# A minibinder against a plant procollagen-proline 4-dioxygenase

## The starting design

The starting design is a 68-residue minibinder that lies across a procollagen-proline 4-dioxygenase from seed plants. All structures and effects on binding described here come from computational prediction, not laboratory measurement.

Target sequence: MFVYIENGEDIQVLRYEPGQKYDPHYDYFTDKVNVVRGGHRIATVLMYLTDVKKGGETVFPKAEESSRRKSVSAEKDLSECGKQGPAVKPRKGDALLFYSLHPDAVPDTLSLHAGCPVDEGEKWSATKWIHVDSFDKVIGGGGGESCSDIEEHNCERWASLGECTKNPEYMIGSSDLPGYCRKSCKVC

Starting binder: VLRVKPRAPDADPANATQITLDEIPADARAIAARMVELLPEVLEIGQRLRAQGRDRPVFELPDGGKVR

The two are predicted to dock like this:
Amino acid sequence: MFVYIENGEDIQVLRYEPGQKYDPHYDYFTDKVNVVRGGHRIATVLMYLTDVKKGGETVFPKAEESSRRKSVSAEKDLSECGKQGPAVKPRKGDALLFYSLHPDAVPDTLSLHAGCPVDEGEKWSATKWIHVDSFDKVIGGGGGESCSDIEEHNCERWASLGECTKNPEYMIGSSDLPGYCRKSCKVC
Amino acid sequence: VLRVKPRAPDADPANATQITLDEIPADARAIAARMVELLPEVLEIGQRLRAQGRDRPVFELPDGGKVR
């Protein structure tokens, strides 16, 4: 199974203030909304945009430490969160590449990871998720382009709160994004 | 060109804040743009090493950054 940049999502940029974290998760499970656009996420490139003085590690609690992964397991001055498994300290200009699926498309349970709380400074990161198929197309789409709410549980509430106007790129879409709530926004 | 995801409604304040393109400081944006230009090389090298059973290597990019 090959990883192609063309199958990638747009970049997600995150800012962590002191005290903020990202709870442990699997990238293939977390992507319930985007799976319709290119299948499951198979690879993640996490790009560190800043140095972080203390905390903010990316930790893999289920991965086993091995001597062959010295750069991950040999990190010094890890936070208590960062000691819960192999960890990568954020360093400006570095990236972390990992896979959420094995080459045979079976979920890799060792890919569970978390963003440790930032203890000092700020953490800025950019994430590129790569899918099994083209992200610009809906996999298994019905007859014609769909007029539906992909966020089935939230779209009516968000529309009633004015999000179709406040956040049209997400709700209705653009040339590059099909929109998550097109039916509730009555654009089809 | 750096393409950044639109922010979804509702956010967990305990988690990291999703930032849109206009909100990224210029220096962080430049780093992200440069790294995005290198992604095809990163993915090619990573896939080659994975096929060789070296699925957690560290290698350096032309600008001195490391991929792990």
């Amino acid at each position: 199974m090959f990883v192609y940049i063309e199958n990638g999502e747009d970049i997600q940029v995150l800012r962590y203030e002191p005290g903020q974290k990202y709870d442990p998760h699997y990238d293939y499970f977390t992507d319930k909304v985007n799976v319709v656009r290119g299948g499951h996420r198979i690879a993640t490139v996490l790009m560190y945009l800043t140095d972080v003085k203390k905390g903010g590690e990316t930790v893999f609690p289920k991965a086993e430490e091995s001597s062959r992964r010295k750069s991950v397991s040999a990190e010094k001055d890890l936070s208590e969160c960062g000691k819960q498994g192999p960890a990568v300290k954020p360093r400006k200009g570095d990236a972390l590449l990992f896979y959420s699926l094995h080459p045979d498309a079976v979920p890799d349970t060792l890919s569970l990871h978390a963003g440790c709380p930032v203890d000092e400074g700020e953490k800025w990161s950019a994430t590129k998720w790569i899918h099994v198929d083209s992200f610009d197309k809906v996999i298994g789409g019905g007859g014609g382009e769909s007029c539906s709410d992909i966020e089935e549980h939230n779209c009516e509430r968000w529309a009633s709160l004015g999000e179709c106007t406040k956040n049209p790129e997400y709700m209705i879409g653009s040339s590059d994004l099909p929109g998550y709530c097109r039916k509730s926004c009555k654009v089809c | 060109v750096l393409r950044v995801k639109p922010r979804a409604p509702d956010a967990d304040p305990a988690n990291a804040t999703q930032i849109t393109l206009d909100e990224i400081p210029a220096d962080a944006r430049a780093i992200a743009a440069r790294m995005v230009e290198l992604l095809p090389e990163v993915l090619e090298i990573g896939q080659r090493l994975r096929a060789q059973g070296r699925d957690r290597p560290v290698f350096e990019l032309p600008d001195g950054g490391k991929v792990r």

The binder's long N-terminal loop makes backbone hydrogen bonds with target I11, V13, R15 and K21, and reaches out to target R157, W158 and Y170. Helix 1 rests on a largely hydrophobic surface that includes target V3, I5, V45, M47, L49 and I130. The C-terminal strand pairs with target A95 and L97.

Each candidate carries replacements in the binder and is compared with the template, the best design so far.

## Helix 1 and the N-terminal loop

Following M35Q/R50P, the complex is predicted to be about equally stable. In helix 1, binder Q35 keeps methionine's packing on target M47 and G93 and adds hydrogen bonds to the backbone of target G93 and D94. Binder P50 gives up arginine's contacts with target Y99 and L101 through P103. Either both replacements matter little or their effects cancel. The starting design remains the template.

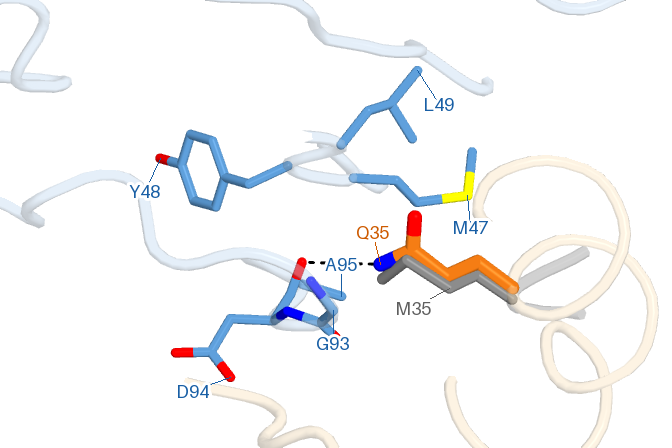
M35Q beside target M47, G93, D94 and A95, with the old side chain in gray, the new one in orange and target residues in blue. Here and below, any dashes link polar atoms that lie close in one sampled model; a bond that most other predictions lack is treated as absent in the text.

The binder is next changed by A16E, with no net effect on predicted binding. The loop alanine packs on target L14 and Y16 and makes a backbone hydrogen bond with target K21. Glutamate keeps only the Y16 contact, and neighboring backbone bonds also lapse. The loop appears to tolerate some loosening here, but the replacement is not kept.

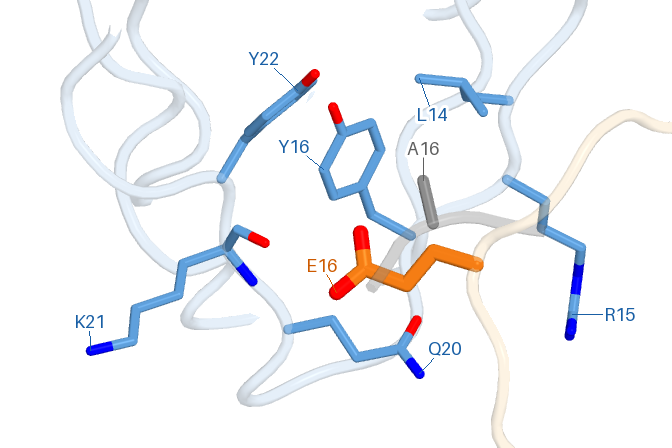
A16E near target L14, Y16, Q20 and K21.

Swapping in A32Y is expected to leave an equally good binder. Alanine at this helix position touches target L49, while tyrosine also reaches target I11 and A126. Binder A28 and V36 lose their packing, however, so the ring may redistribute contact more than add to it. The template stands.

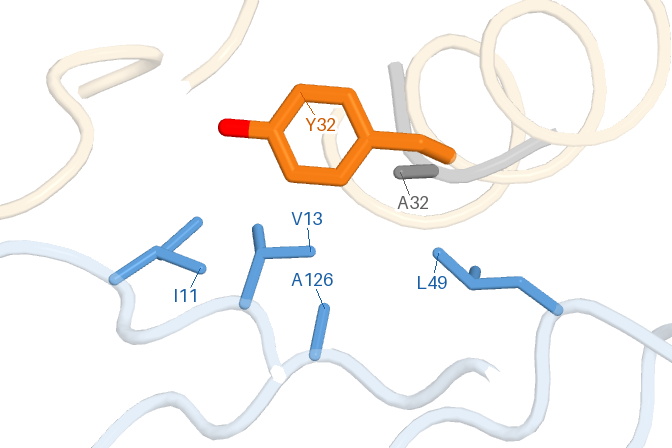
A32Y among target I11, V13, L49 and A126.

Following D10E, the modelled complex is about as stable as before. Glutamate in this binder loop position reproduces aspartate's salt bridge with target R157, along with its hydrogen bond and packing with target W158. Either length of acidic side chain seems to serve, and aspartate stays.

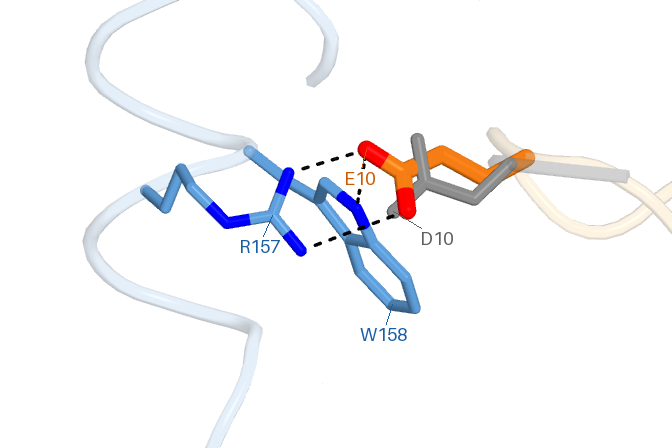
D10E next to target R157 and W158.

## The middle of helix 1 and its approach

The binder is changed by E23L/L43E, and predicted binding is severely impaired. No reliable bound arrangement emerges, so the candidate is discarded. In the template, binder E23 only grazes target W124, whereas binder L43 nestles against target V3, I5 and I130. Placing a carboxylate among those hydrocarbon side chains is the likelier cause, although the pair is not separated.

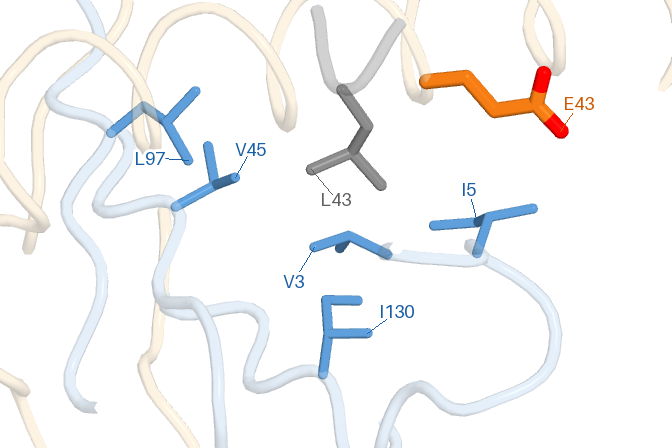
L43E, laid onto the earlier design's pose, with target V3, I5, V45 and I130.

Swapping in L39K is predicted to leave a far weaker binder. The leucine packs on target I5, V45 and K128, but lysine finds no lasting partner, and binder V36 and L43 lose contacts as well. A charged group is costly to bury, and this one may also be repelled by target K128, which would explain the disturbance along the helix. Leucine is retained.

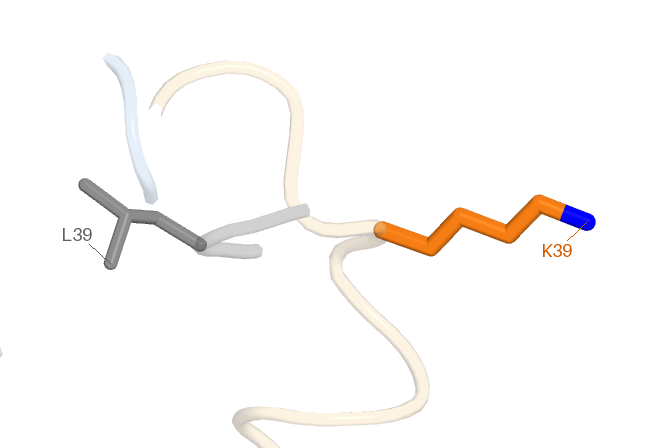
L39K, with the old binder laid onto the new pose and no target residues drawn.

Following I31V, the computed stability of the complex is essentially unchanged. Valine touches target L49 and K92 just as isoleucine does, suggesting that the extra carbon contributes little at this end of the helix. The template is unchanged.

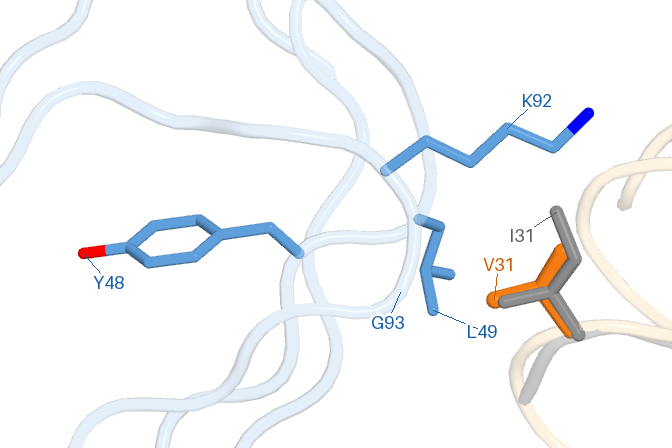
I31V beside target L49 and K92.

## The N-terminal loop and the far end of helix 1

The binder is changed by N15H, and predicted binding is enhanced. The loop asparagine offers only a backbone hydrogen bond to target Q20. Histidine keeps it, packs on target K21, Y22 and D23, and hydrogen-bonds to both the backbone and side chain of D23. A flat ring with polar nitrogens probably suits this site because it supplies packing and hydrogen bonding together. This candidate becomes the template.

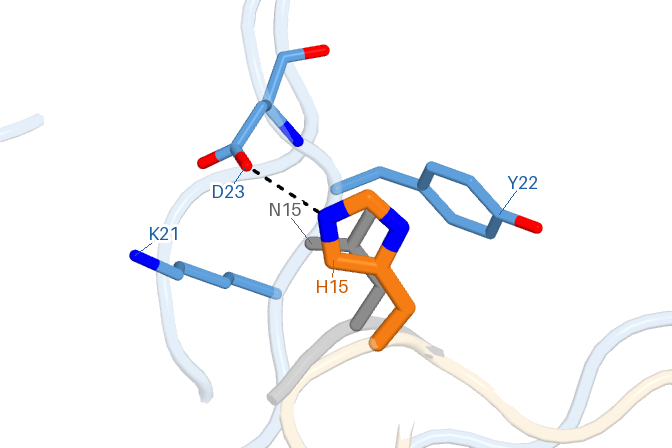
N15H against target K21, Y22 and D23.

Swapping in Q47W is expected to leave a much weaker binder. Tryptophan preserves the helix glutamine's hydrogen bond to the backbone of target M1, packs on target M1, F2, V3 and Y99, and makes a backbone hydrogen bond to Y99. These contacts do not explain the loss, and they show that touching more of the target need not improve a design. Glutamine stays.

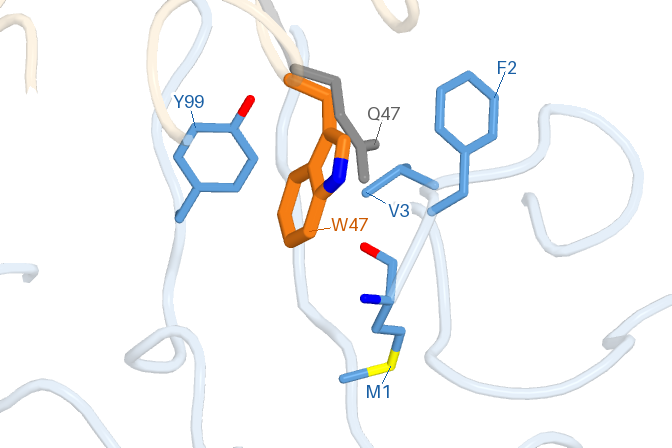
Q47W with target M1, F2, V3 and Y99.

Following K5R, the complex is predicted to be equally stable. Arginine keeps the loop lysine's salt bridge to target E9, its packing on target D10 through Q12 and its backbone bond with I11. It also reaches target W129, but carries the same positive charge close to target R41. With the chemistry so little altered, the template keeps lysine.

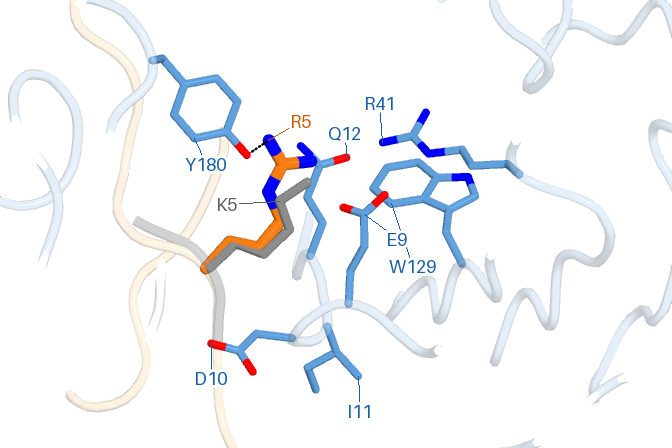
K5R near target E9, D10, I11, Q12, R41 and W129.

The binder is changed by Q18G/P25M, and a large impairment of binding is predicted. The candidate has no dependable placement on the target and is dropped. In the template, binder Q18 rests on target Q12 and binder P25 on target W124. Introducing glycine and removing proline both free the backbone, so the loop may lose its shape, but neither replacement can be blamed individually.

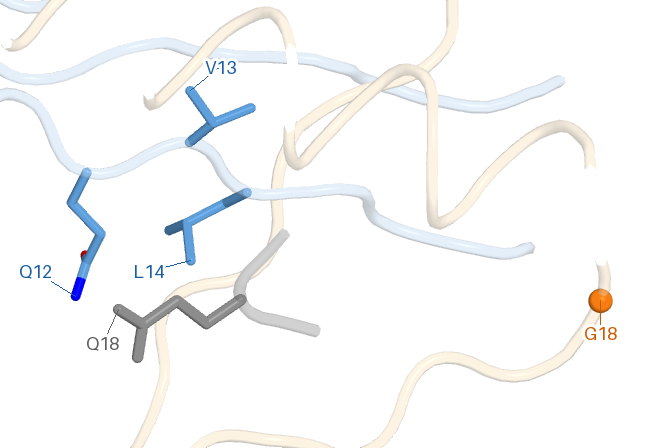
Q18G, laid onto the earlier design's pose, beside target Q12, V13 and L14.

Swapping in D10F leaves a weaker binder in the prediction. Phenylalanine still packs on target W158 but can form neither the hydrogen bond to it nor the salt bridge with target R157. Backbone bonds from binder residues 13 to 15 are lost too. Since glutamate is tolerated here, the carboxylate is probably what counts. Aspartate is retained.

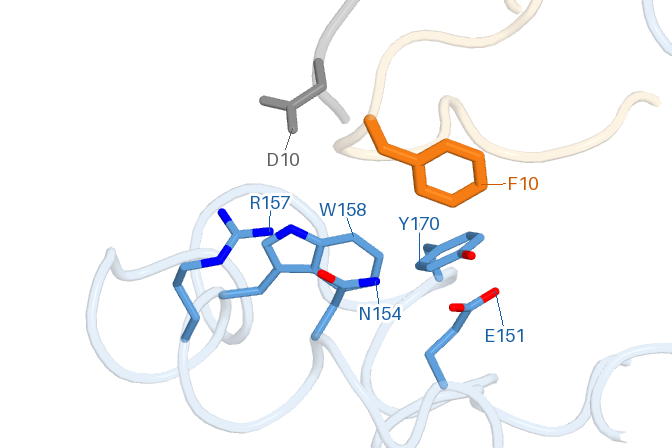
D10F with target R157, W158 and Y170.

## Helix 1, the strands and the flanking loops

Following A32M/P57V, the complex is predicted to be more stable. Binder M32 extends alanine's contact with target L49 to V13 and A126. In strand 1, binder P57 has no consistent contact, whereas V57 makes a backbone hydrogen bond with target L97. Nearby, binder G53 and D55 engage target R69.

Methionine's flexibility may suit the hydrophobic patch, since tyrosine's bulk brings no predicted gain there. Valine, for its part, favors strands and has the backbone NH that proline lacks. Either replacement or both could be responsible, and both join N15H in the template.

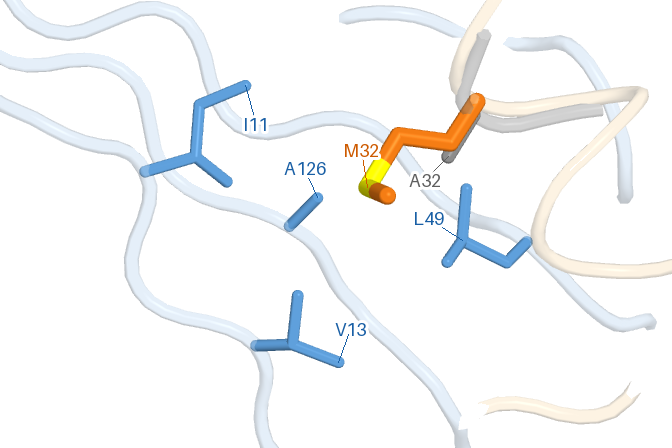
A32M among target I11, V13, L49 and A126.

The binder is changed by I31L, with no net effect on modelled binding. Isoleucine now touches only target K92, and leucine adds target L49 and G93, while the bonds from binder G53 and D55 to target R69 disappear. Together with I31V, this suggests that the precise aliphatic shape matters little. Isoleucine stays.

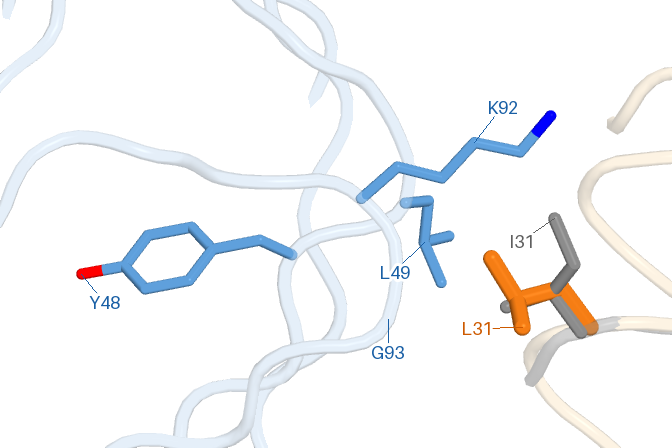
I31L beside target L49, K92 and G93.

Swapping in R3K/R56N is predicted to leave a weaker binder. Binder K3 keeps the backbone bond with target I11 but loses arginine's salt bridge to target D10 and hydrogen bond to the backbone of target D176. Binder N56 merely brushes the surface where arginine packs on target F60 and P86. Arginine's reach may matter in either loop, and the template keeps both.

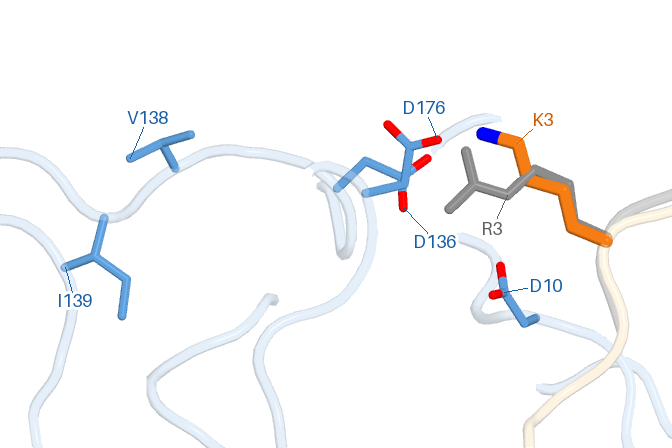
R3K near target D10 and D176.

Following L43I/R68Q, the computed complex is about equally stable. Binder I43 still packs on target V3 and I130, though no longer on I5, consistent with a site that accepts another hydrophobic shape. In strand 2, binder Q68 gives up a salt bridge with target D94 but also removes a like charge near target R91, and these may offset each other. Neither replacement is adopted.

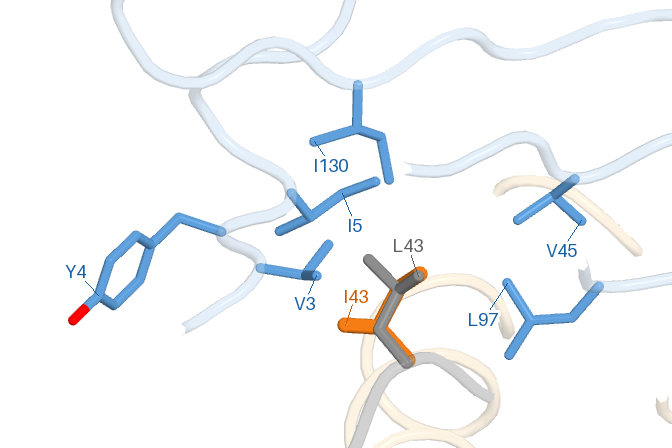
L43I with target V3, I5 and I130.

The binder is changed by A16G, and predicted binding stays about the same. Glycine makes only glancing contact where alanine packs on target L14, Y16 and Y22 and bonds to the backbone of target K21. As with A16E, those contacts appear dispensable. The template keeps alanine.

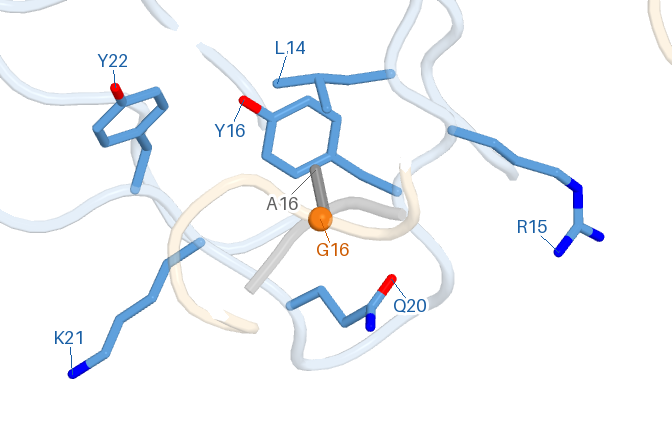
A16G near target L14, Y16, K21 and Y22.

Swapping in P9N/R50N is expected to leave an equally good binder. Binder N9 loses proline's packing on target W158, E163 and Y170. Binder N50 still touches target Y99 but no longer reaches L101 or P103. New contacts from binder V1 and R3 to target E169 may compensate in part. The template is unchanged.

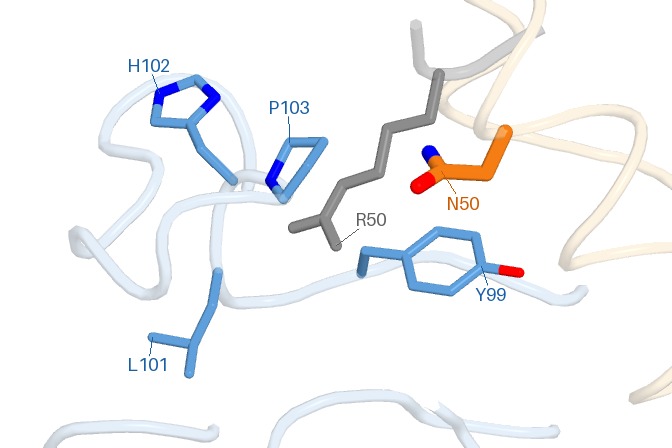
R50N beside target Y99, L101, H102 and P103.

## The complete interface

The best design overall carries N15H/A32M/P57V. It is predicted to bind far better than the starting design, and its interface is modelled with confidence. Binder V57, F59 and L61 in strand 1 pair with the backbone of target L97, A95 and G93, taking over the strand pairing originally made by the C-terminus.

Final binder: VLRVKPRAPDADPAHATQITLDEIPADARAIMARMVELLPEVLEIGQRLRAQGRDRVVFELPDGGKVR

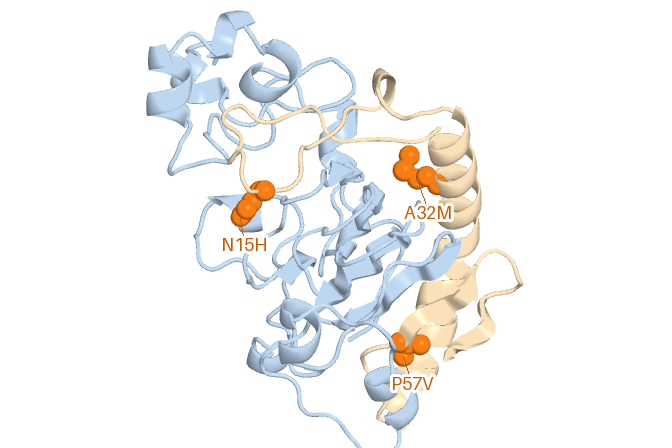
The whole final complex, with the target in pale blue, the binder in pale orange and the side chains that differ from the start as orange spheres.

## What the target asks of a binder

The predictions favor a hydrophobic helix face held between a well-anchored loop and a pairing strand. On the helix, they favor leucine at binder position 39 and leucine or isoleucine at 43, covering target V3, I5, V45 and I130. Methionine at 32 is favored in combination with valine at 57, whose backbone can pair with target L97.

In the N-terminal loop, they favor an acidic side chain at binder position 10, facing target R157 and W158, and histidine at 15, facing target K21 through D23. Lysine or arginine serves at 5. Binder positions 16 and 31 are permissive, and 9, 35, 50 and 68 tolerate the paired replacements examined.

The predictions disfavor lysine at 39, tryptophan at 47 and phenylalanine at 10. They also disfavor E23L/L43E, Q18G/P25M and R3K/R56N. Although those pairs are not separated, the cautious course is to keep charge off the hydrophobic helix face, preserve binder Q18 and P25, and retain the arginines at 3 and 56.